# Designing a minibinder against a DUF4440 domain-containing protein

The target was a DUF4440 domain-containing protein from Burkholderiaceae. Its site combined an exposed β-strand edge with a neighboring helix bearing both nonpolar and charged side chains. All structures and binding effects described here were computed, and none was measured.

Target sequence: MNEQLVRDHLLTRYDAWMKAIAEKDIDAIASIYANDAVYMPPGQPRHTGKEAILAVWRTYFTRPDFKALYTPVISISTGLDIAYDVGSYVISLTRDDAPVEIRGKYVVIWKKEQGDWFVAVDIDNTDHPL

Starting binder, 85 residues: GRTVTVESDNATARIAEDGTVYVHIKRDDVDIRVRLYSPNGVIMASISTPDYDYRVDVDVDDERGITTITVTKPDGEKIRVRVKD

Co-folded model of the target and the binder:
């Protein structure tokens, strides 16, 4: 196994994740996170474990539609068992008379577990106050 | 089916059966893969360049069926790719 093969595989995992978001597919979201994953969004307590994380995603899926641009930057450990994505996002909302833009950055840590890759840590914060 | 075209020799584009649009921009030291998972929603721009100072901006005009991807290099040079539906 080499770094490029891991990178290509992680891109397919991101493809699945992004499609799950676009389709609001909660079961597909569940397949992305490790059972013991941690999610740390801005302005909230830490969410530990897949079920707590899915509850947050169910809330997100009740919100109005928006445009999102994610720019991942992926680094892979020399042991090919941990990867970290230090990326950025722009979320755009269009209301009747005003655009709203939310810019931020994130770290997503992937771990290899039982022959596949799962998100272990997902943290983000906005570039501006909540 | 639905097809997409790109107005650049430095990029290719295709549309999958589920409607996902894949754009690959490759020119000199730039290698960027853009995936539009919904015409109005989620976009991922995966950067493979060695320099994190590259910026990607994506403008989706659904009314005209035009997506404009602008890559800004660290020296300020811009690469623009237009994808037509």
């Amino acid at each position: 196994m080499n770094e490029q093969l891991v990178r290509d595989h992680l891109l397919t995992r991101y493809d699945a994740w992004m499609k799950a978001i676009a389709e609001k597919d909660i079961d597909a979201i569940a397949s992305i996170y490790a059972n013991d994953a941690v999610y740390m969004p801005p302005g909230q307590p830490r969410h530990t474990g897949k079920e707590a994380i899915l509850a947050v995603w169910r809330t997100y899926f009740t919100r109005p539609d928006f445009k999102a641009l994610y720019t991942p930057v992926i680094s892979i450990s020399t042991g090919l068992d941990i990867a970290y994505d230090v990326g950025s996002y722009v979320i755009s909302l269009t209301r009747d008379d005003a655009p709203v833009e939310i810019r931020g950055k994130y770290v997503v840590i992937w771990k290899k577990e039982q022959g596949d890759w799962f998100v272990a840590v997902d943290i983000d914060n906005t570039d501006h106050p909540l | 089916g639905r097809t997409v075209t790109v107005e650049s020799d430095n990029a290719t584009a295709r549309i999958a059966e589920d409607g996902t649009v894949y754009v690959h921009i490759k020119r000199d030291d730039v290698d960027i893969r853009v995936r539009l998972y919904s015409p109005n929603g989620v976009i991922m721009a995966s950067i493979s360049t060695p320099d994190y100072d590259y910026r990607v901006d994506v403008d989706v005009d659904d009314e005209r069926g035009i997506t404009t991807i602008t890559v800004t290099k660290p020296d300020g040079e811009k690469i623009r790719v237009r994808v037509k539906d």

In the starting model, the binder's fifth strand paired with the target's strand edge through backbone hydrogen bonds to target Ala68 and Tyr70. Each variant was made from the running best, initially this design, and compared with it.

## The helix face and the paired strand

Tyr37Glu replaced a tyrosine on the binder's fourth strand that hydrogen-bonded to target Asp15 and lay against Asp15, Met18 and Lys19. Predicted binding was much weaker. The complex could not be modelled reliably, but losing the ring and bringing a negative charge near target Asp15 were plausible causes.

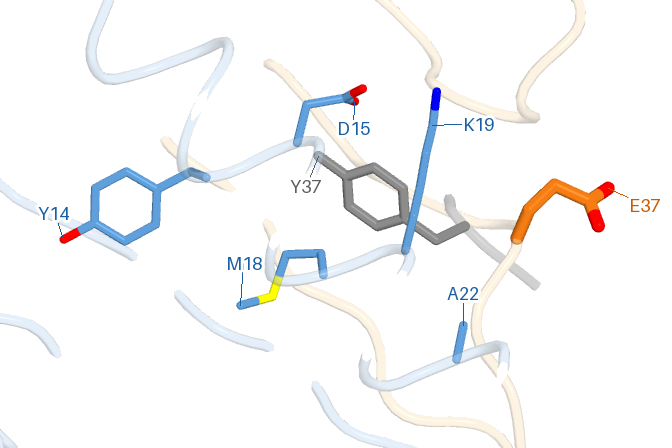
Tyr37Glu is overlaid on the earlier pose, with the old side chain gray, the new one orange, and target residues including Asp15, Met18 and Lys19 blue. Each close-up shows one of several predicted models, with close polar atoms joined by dashes; the text follows the consensus of the predictions, so the two can differ.

On the binder's fifth strand, Met44Lys changed a residue nestled against target Tyr14, Met18 and Pro72. This variant scored far below the running best and yielded no dependable placement. Lysine resembles methionine in length, but its charge was probably costly to bury among nonpolar groups.

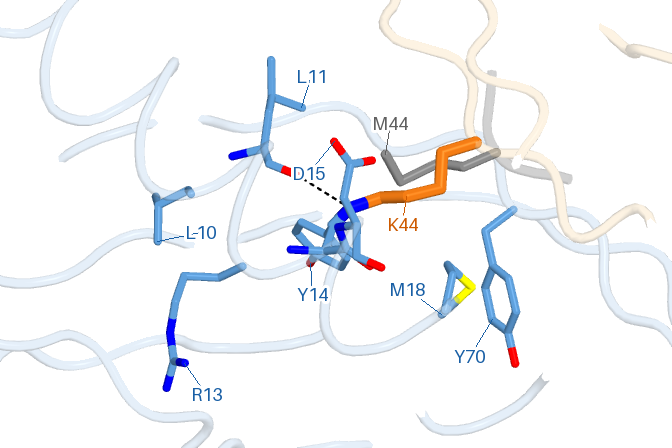
Met44Lys is shown with target residues including Tyr14, Met18 and Tyr70.

Binder Ile43 touched target Leu69 and made backbone hydrogen bonds to target Ala68 and Tyr70. The edit Ile43Phe was predicted to be deleterious. Phenylalanine kept those contacts, although binder Val42 lost touch with target Tyr70, so the larger ring may have disturbed the neighboring fit.

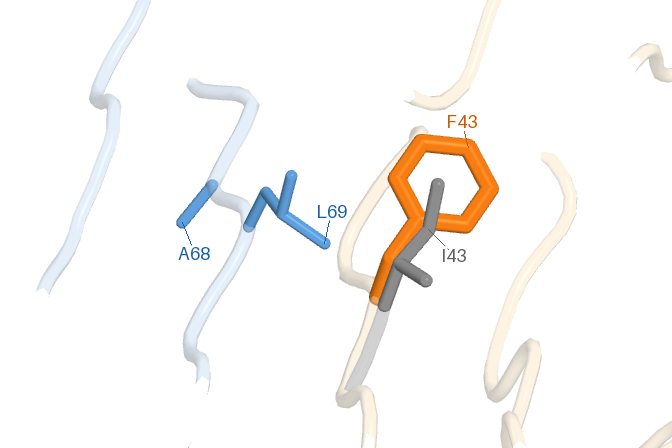
Ile43Phe appears beside target Ala68 and Leu69.

Tyr37Trp enlarged the binder ring that rested on the helix and hydrogen-bonded to target Asp15. Predicted binding was weaker. Tryptophan still covered target Asp15, Met18 and Lys19 but made no hydrogen bond, and the binder shifted, breaking the backbone bond from its Gly41 to target Ala68. Aromatic surface alone apparently could not replace tyrosine's shape and hydroxyl.

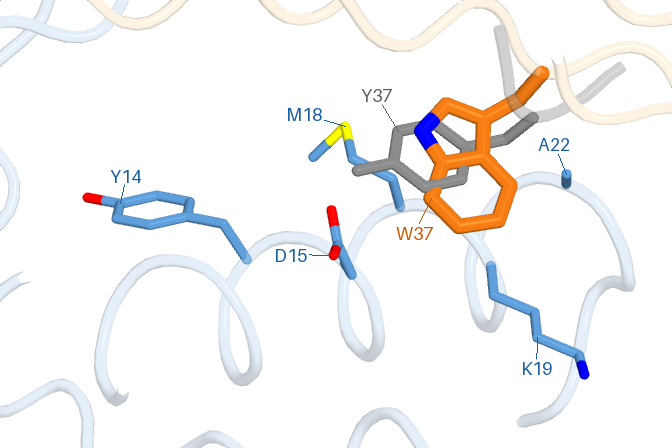
Tyr37Trp is shown against target residues including Asp15, Met18 and Lys19.

Met44Glu put an acid where the binder's methionine met target Tyr14, Met18 and Pro72. It scored far below the running best, with no trustworthy model of the complex. Since both charges fared badly, this position probably needed a nonpolar side chain.

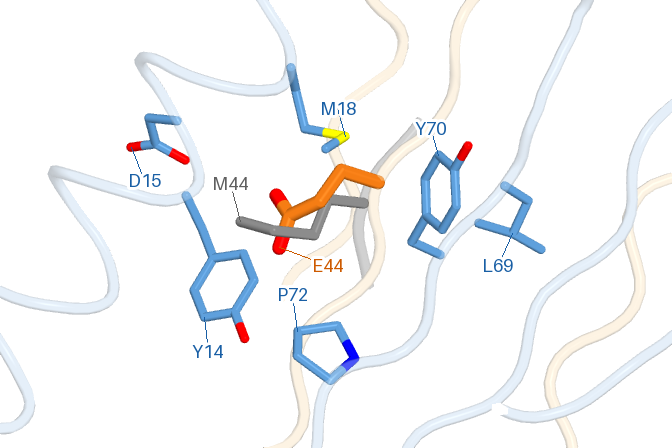
Met44Glu appears among target residues including Tyr14, Met18 and Pro72.

## Around the loop leading into the paired strand

Thr20Val + Asn40Phe altered two marginal binder contacts: third-strand Thr20 grazed target Lys19, and loop residue Asn40 brushed target Phe66 and Lys67. Together, the edits weakened predicted binding. Val20 had no persistent contact, while Phe40 leaned on target Ala22. These contacts did not explain the decline, and neither edit could be blamed alone.

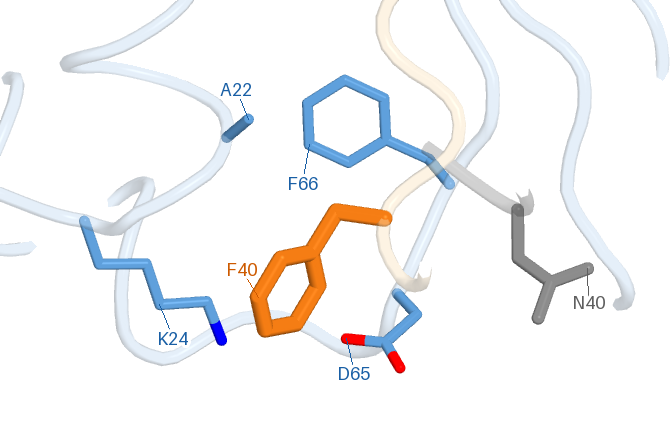
Asn40Phe is drawn in the new pose with target Ala22, Lys24, Asp65 and Phe66.

Next came Val42Ile + Ala45Tyr. The binder's loop valine had touched target Met18, Ile21, Ala22 and Tyr70, and its strand alanine had bonded to the backbone of Tyr70. The pair scored below the running best. In a shifted pose, Ile42 met target Lys67, and Tyr45 reached target Tyr14, Met18, Tyr70 and Pro72. The backbone bond from binder residue 45 passed to Met44, and that from Gly41 disappeared, suggesting that added bulk had disrupted the strand pairing.

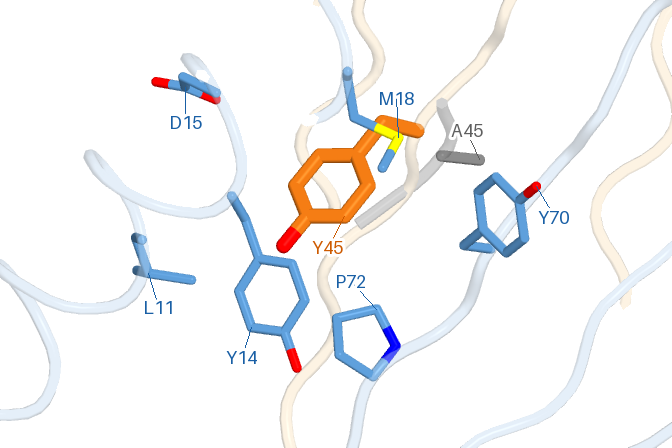
Ala45Tyr is drawn in the new pose with target residues including Tyr14, Met18, Tyr70 and Pro72.

Asn40His changed only the binder loop residue that skimmed target Phe66 and Lys67. It was predicted to be neutral. Histidine touched target Ala22 and Glu23 and hydrogen-bonded to the Ala22 backbone, perhaps merely replacing interactions with water. The starting design remained the running best.

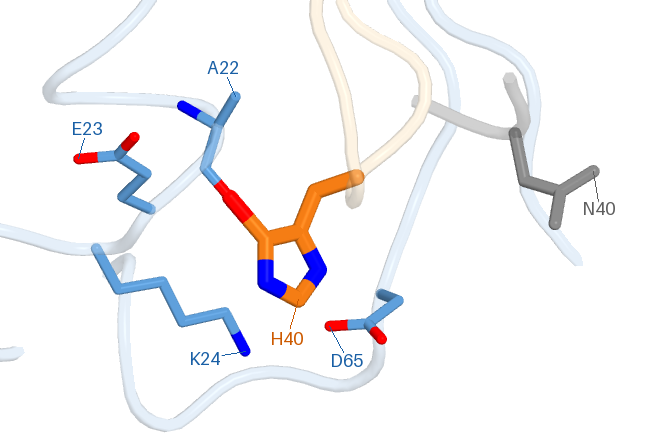
Asn40His appears in the new pose near target Ala22, Glu23, Lys24 and Asp65.

## Between the target's helix and strand

Leu36Tyr + Ser46Met changed a fourth-strand binder residue with no lasting target contact and a fifth-strand serine that touched only target Pro72. Predicted binding was much stronger, and this variant became the running best. Tyr36 also lacked a lasting contact, whereas Met46 spanned target Leu11, Tyr14, Met18 and Pro72. The binder moved, its Tyr37 switching hydrogen-bond partners from target Asp15 to Glu23 and its Asp18 losing a salt bridge to target Lys19. Flexible methionine plausibly filled nonpolar space that serine could not reach, though this variant did not separate the edits.

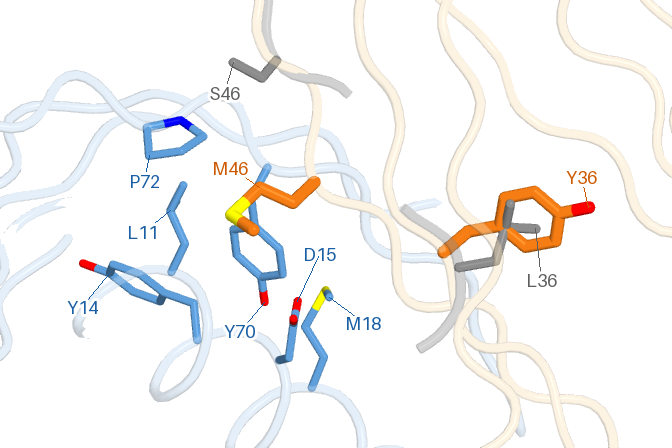
Leu36Tyr + Ser46Met is drawn in the new pose with target residues including Leu11, Tyr14, Met18 and Pro72.

In the binder's loop, Pro39Glu replaced a proline resting on target Ala22. The variant scored about level with the running best and was not kept. Glu39 found no stable partner, while binder Asn40 gained a hydrogen bond to the target Ala22 backbone, possibly offsetting contacts lost elsewhere.

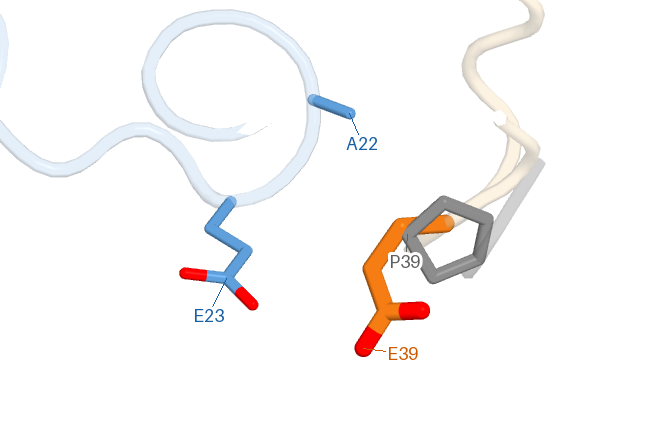
Pro39Glu is shown near target Ala22 and Glu23.

Ala45Glu + Met46Ser edited adjacent binder residues: the alanine, now backbone-bonded to target Ala68 and Tyr70, and the methionine against target Leu11, Tyr14, Met18 and Pro72. The combination was predicted to be strongly deleterious. Glu45 retained only the Tyr70 bond, and Ser46 made no consistent contact. Lost nonpolar packing was a likely cause, although the glutamate may have contributed.

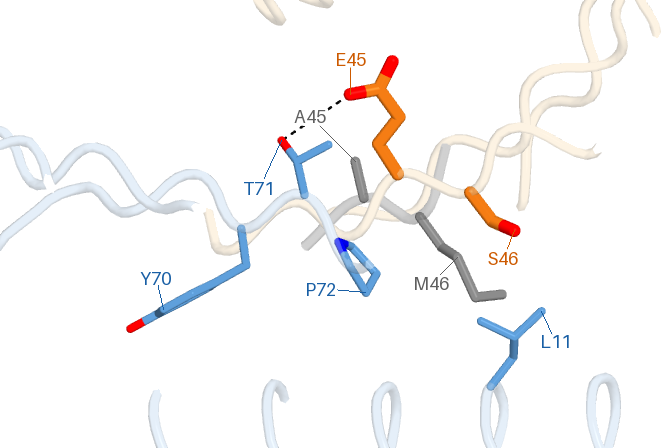
Ala45Glu + Met46Ser appears in the new pose with target Leu11, Tyr70, Thr71 and Pro72.

## The two faces of the binder's sheet

Ile47Val removed a methyl group from a fifth-strand binder residue that touched target Leu69 and bonded to the backbone of target Tyr70. It scored above the running best and was carried forward. Val47 kept the backbone bond but left Leu69. Binder Asp18 regained its salt bridge to target Lys19, and binder Thr20 hydrogen-bonded to that lysine, while Met46 lost contact with target Leu11 and Met18. The smaller side chain may have let the sheet settle more favorably.

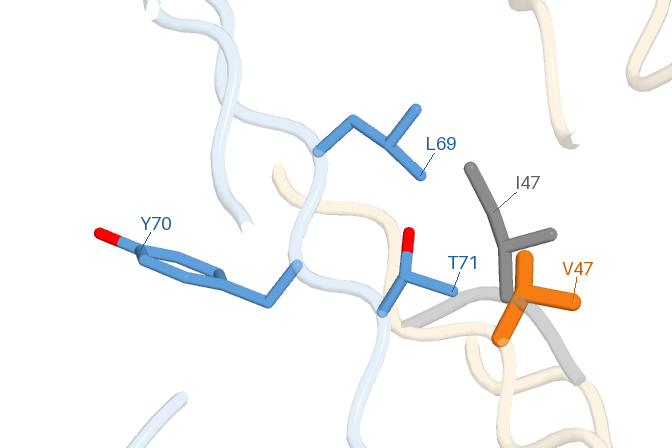
Ile47Val is shown alongside target Leu69, Tyr70 and Thr71.

On the binder's sixth strand, Val56Ser replaced a valine lying against target Leu69 and Thr71. Predicted binding was essentially unchanged, and the edit was not retained. Serine only grazed those residues, so this packing was perhaps dispensable, or was balanced by a new contact between binder Arg35 and target Asp15.

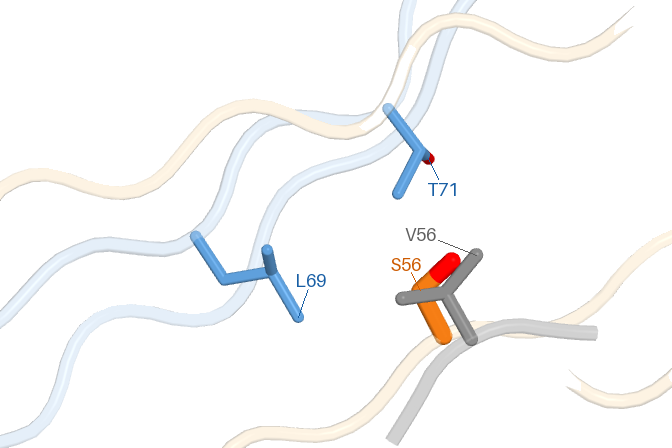
Val56Ser appears with target Leu69 and Thr71.

Arg35Tyr exchanged a fourth-strand binder arginine that touched target Met18 for an aromatic residue. The variant scored below the running best. Tyr35 contacted target Lys19 and Ala22 and hydrogen-bonded to target Glu23, but binder Asp18 and Thr20 lost their hold on Lys19. The ring may have displaced interactions worth more than those it added.

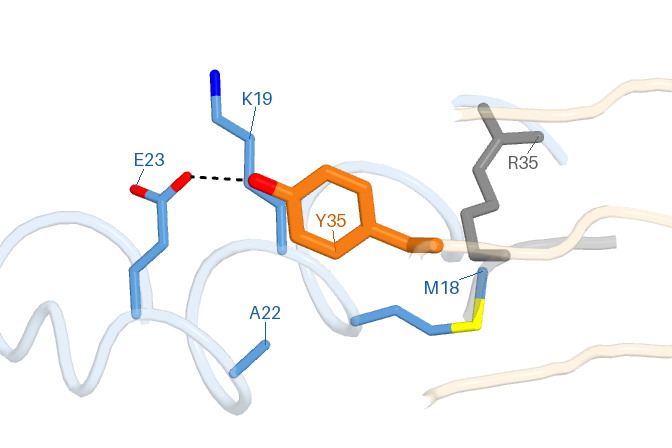
Arg35Tyr is drawn in the new pose with target Met18, Lys19, Ala22 and Glu23.

Met46Ser, now on its own, shortened the binder side chain lying against target Tyr14 and Pro72. Predicted binding became much weaker. Serine reached only Pro72, and the links from binder Asp18 and Thr20 to target Lys19 vanished. This isolated Met46 as a major contributor, probably because it both covered nonpolar surface and steadied the binder's position.

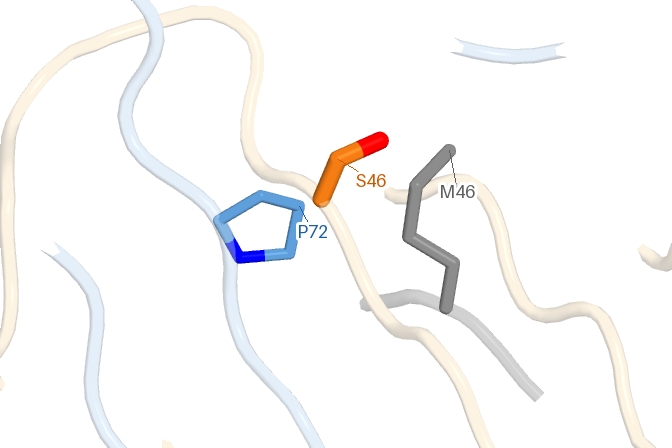
Met46Ser appears in the new pose beside target Pro72.

Val58Met lengthened a sixth-strand binder side chain in contact with target Leu69. The edit was predicted to be beneficial and joined the running best. Met58 had the same partner, so the contacts did not explain the gain, though a flexible chain might have fitted the leucine more closely.

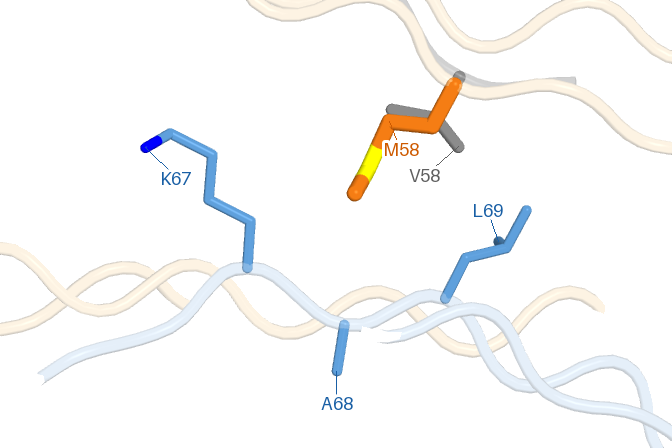
Val58Met is shown with target Lys67, Ala68 and Leu69.

## The loop at the rim

Asn40Asp placed a negative charge on the binder loop residue that now brushed target Asp65. The variant scored about the same as the running best and was not adopted. Asp40 had no regular contact, and binder Val42 parted from target Asp65, suggesting that these peripheral contacts mattered little.

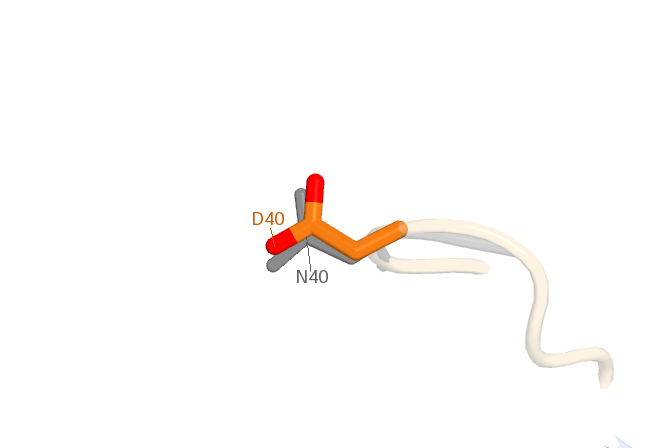
Asn40Asp is shown with no target residue close enough to draw.

## The assembled interface

The best design carried Leu36Tyr + Ser46Met + Ile47Val + Val58Met. Its predicted binding was much stronger than that of the starting design, and its interface was modelled with confidence.

Final binder sequence: GRTVTVESDNATARIAEDGTVYVHIKRDDVDIRVRYYSPNGVIMAMVSTPDYDYRVDMDVDDERGITTITVTKPDGEKIRVRVKD

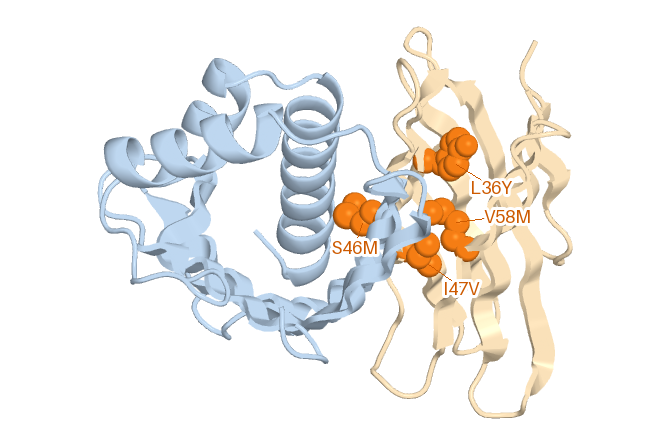
The final complex is shown with the target pale blue, the binder pale orange, and side chains that differ from the start as orange spheres.

The predictions favored a binder strand whose residues 43, 45 and 47 paired with the backbone of target Phe66, Ala68 and Tyr70. Toward the helix, they favored long nonpolar side chains at binder positions 44 and 46, with methionines covering the patch around target Tyr14, Met18 and Pro72. On the opposite face, near target Leu69, the preferred binder residues were isoleucine at 43, valine at 47 and methionine at 58. Along the helix, binder Tyr37 supplied both a ring and a hydrogen bond, while binder Asp18 and Thr20 offered polar partners to target Lys19.

The changes to avoid in the binder, by these predictions, were charge at 44, serine at 46, glutamate or tryptophan at 37, phenylalanine at 43 and tyrosine at 35. Alanine remained the cautious choice at 45, although its replacements, like Leu36Tyr, were never tested alone. Single edits at 39, 40 and 56 were tolerated but brought no predicted gain.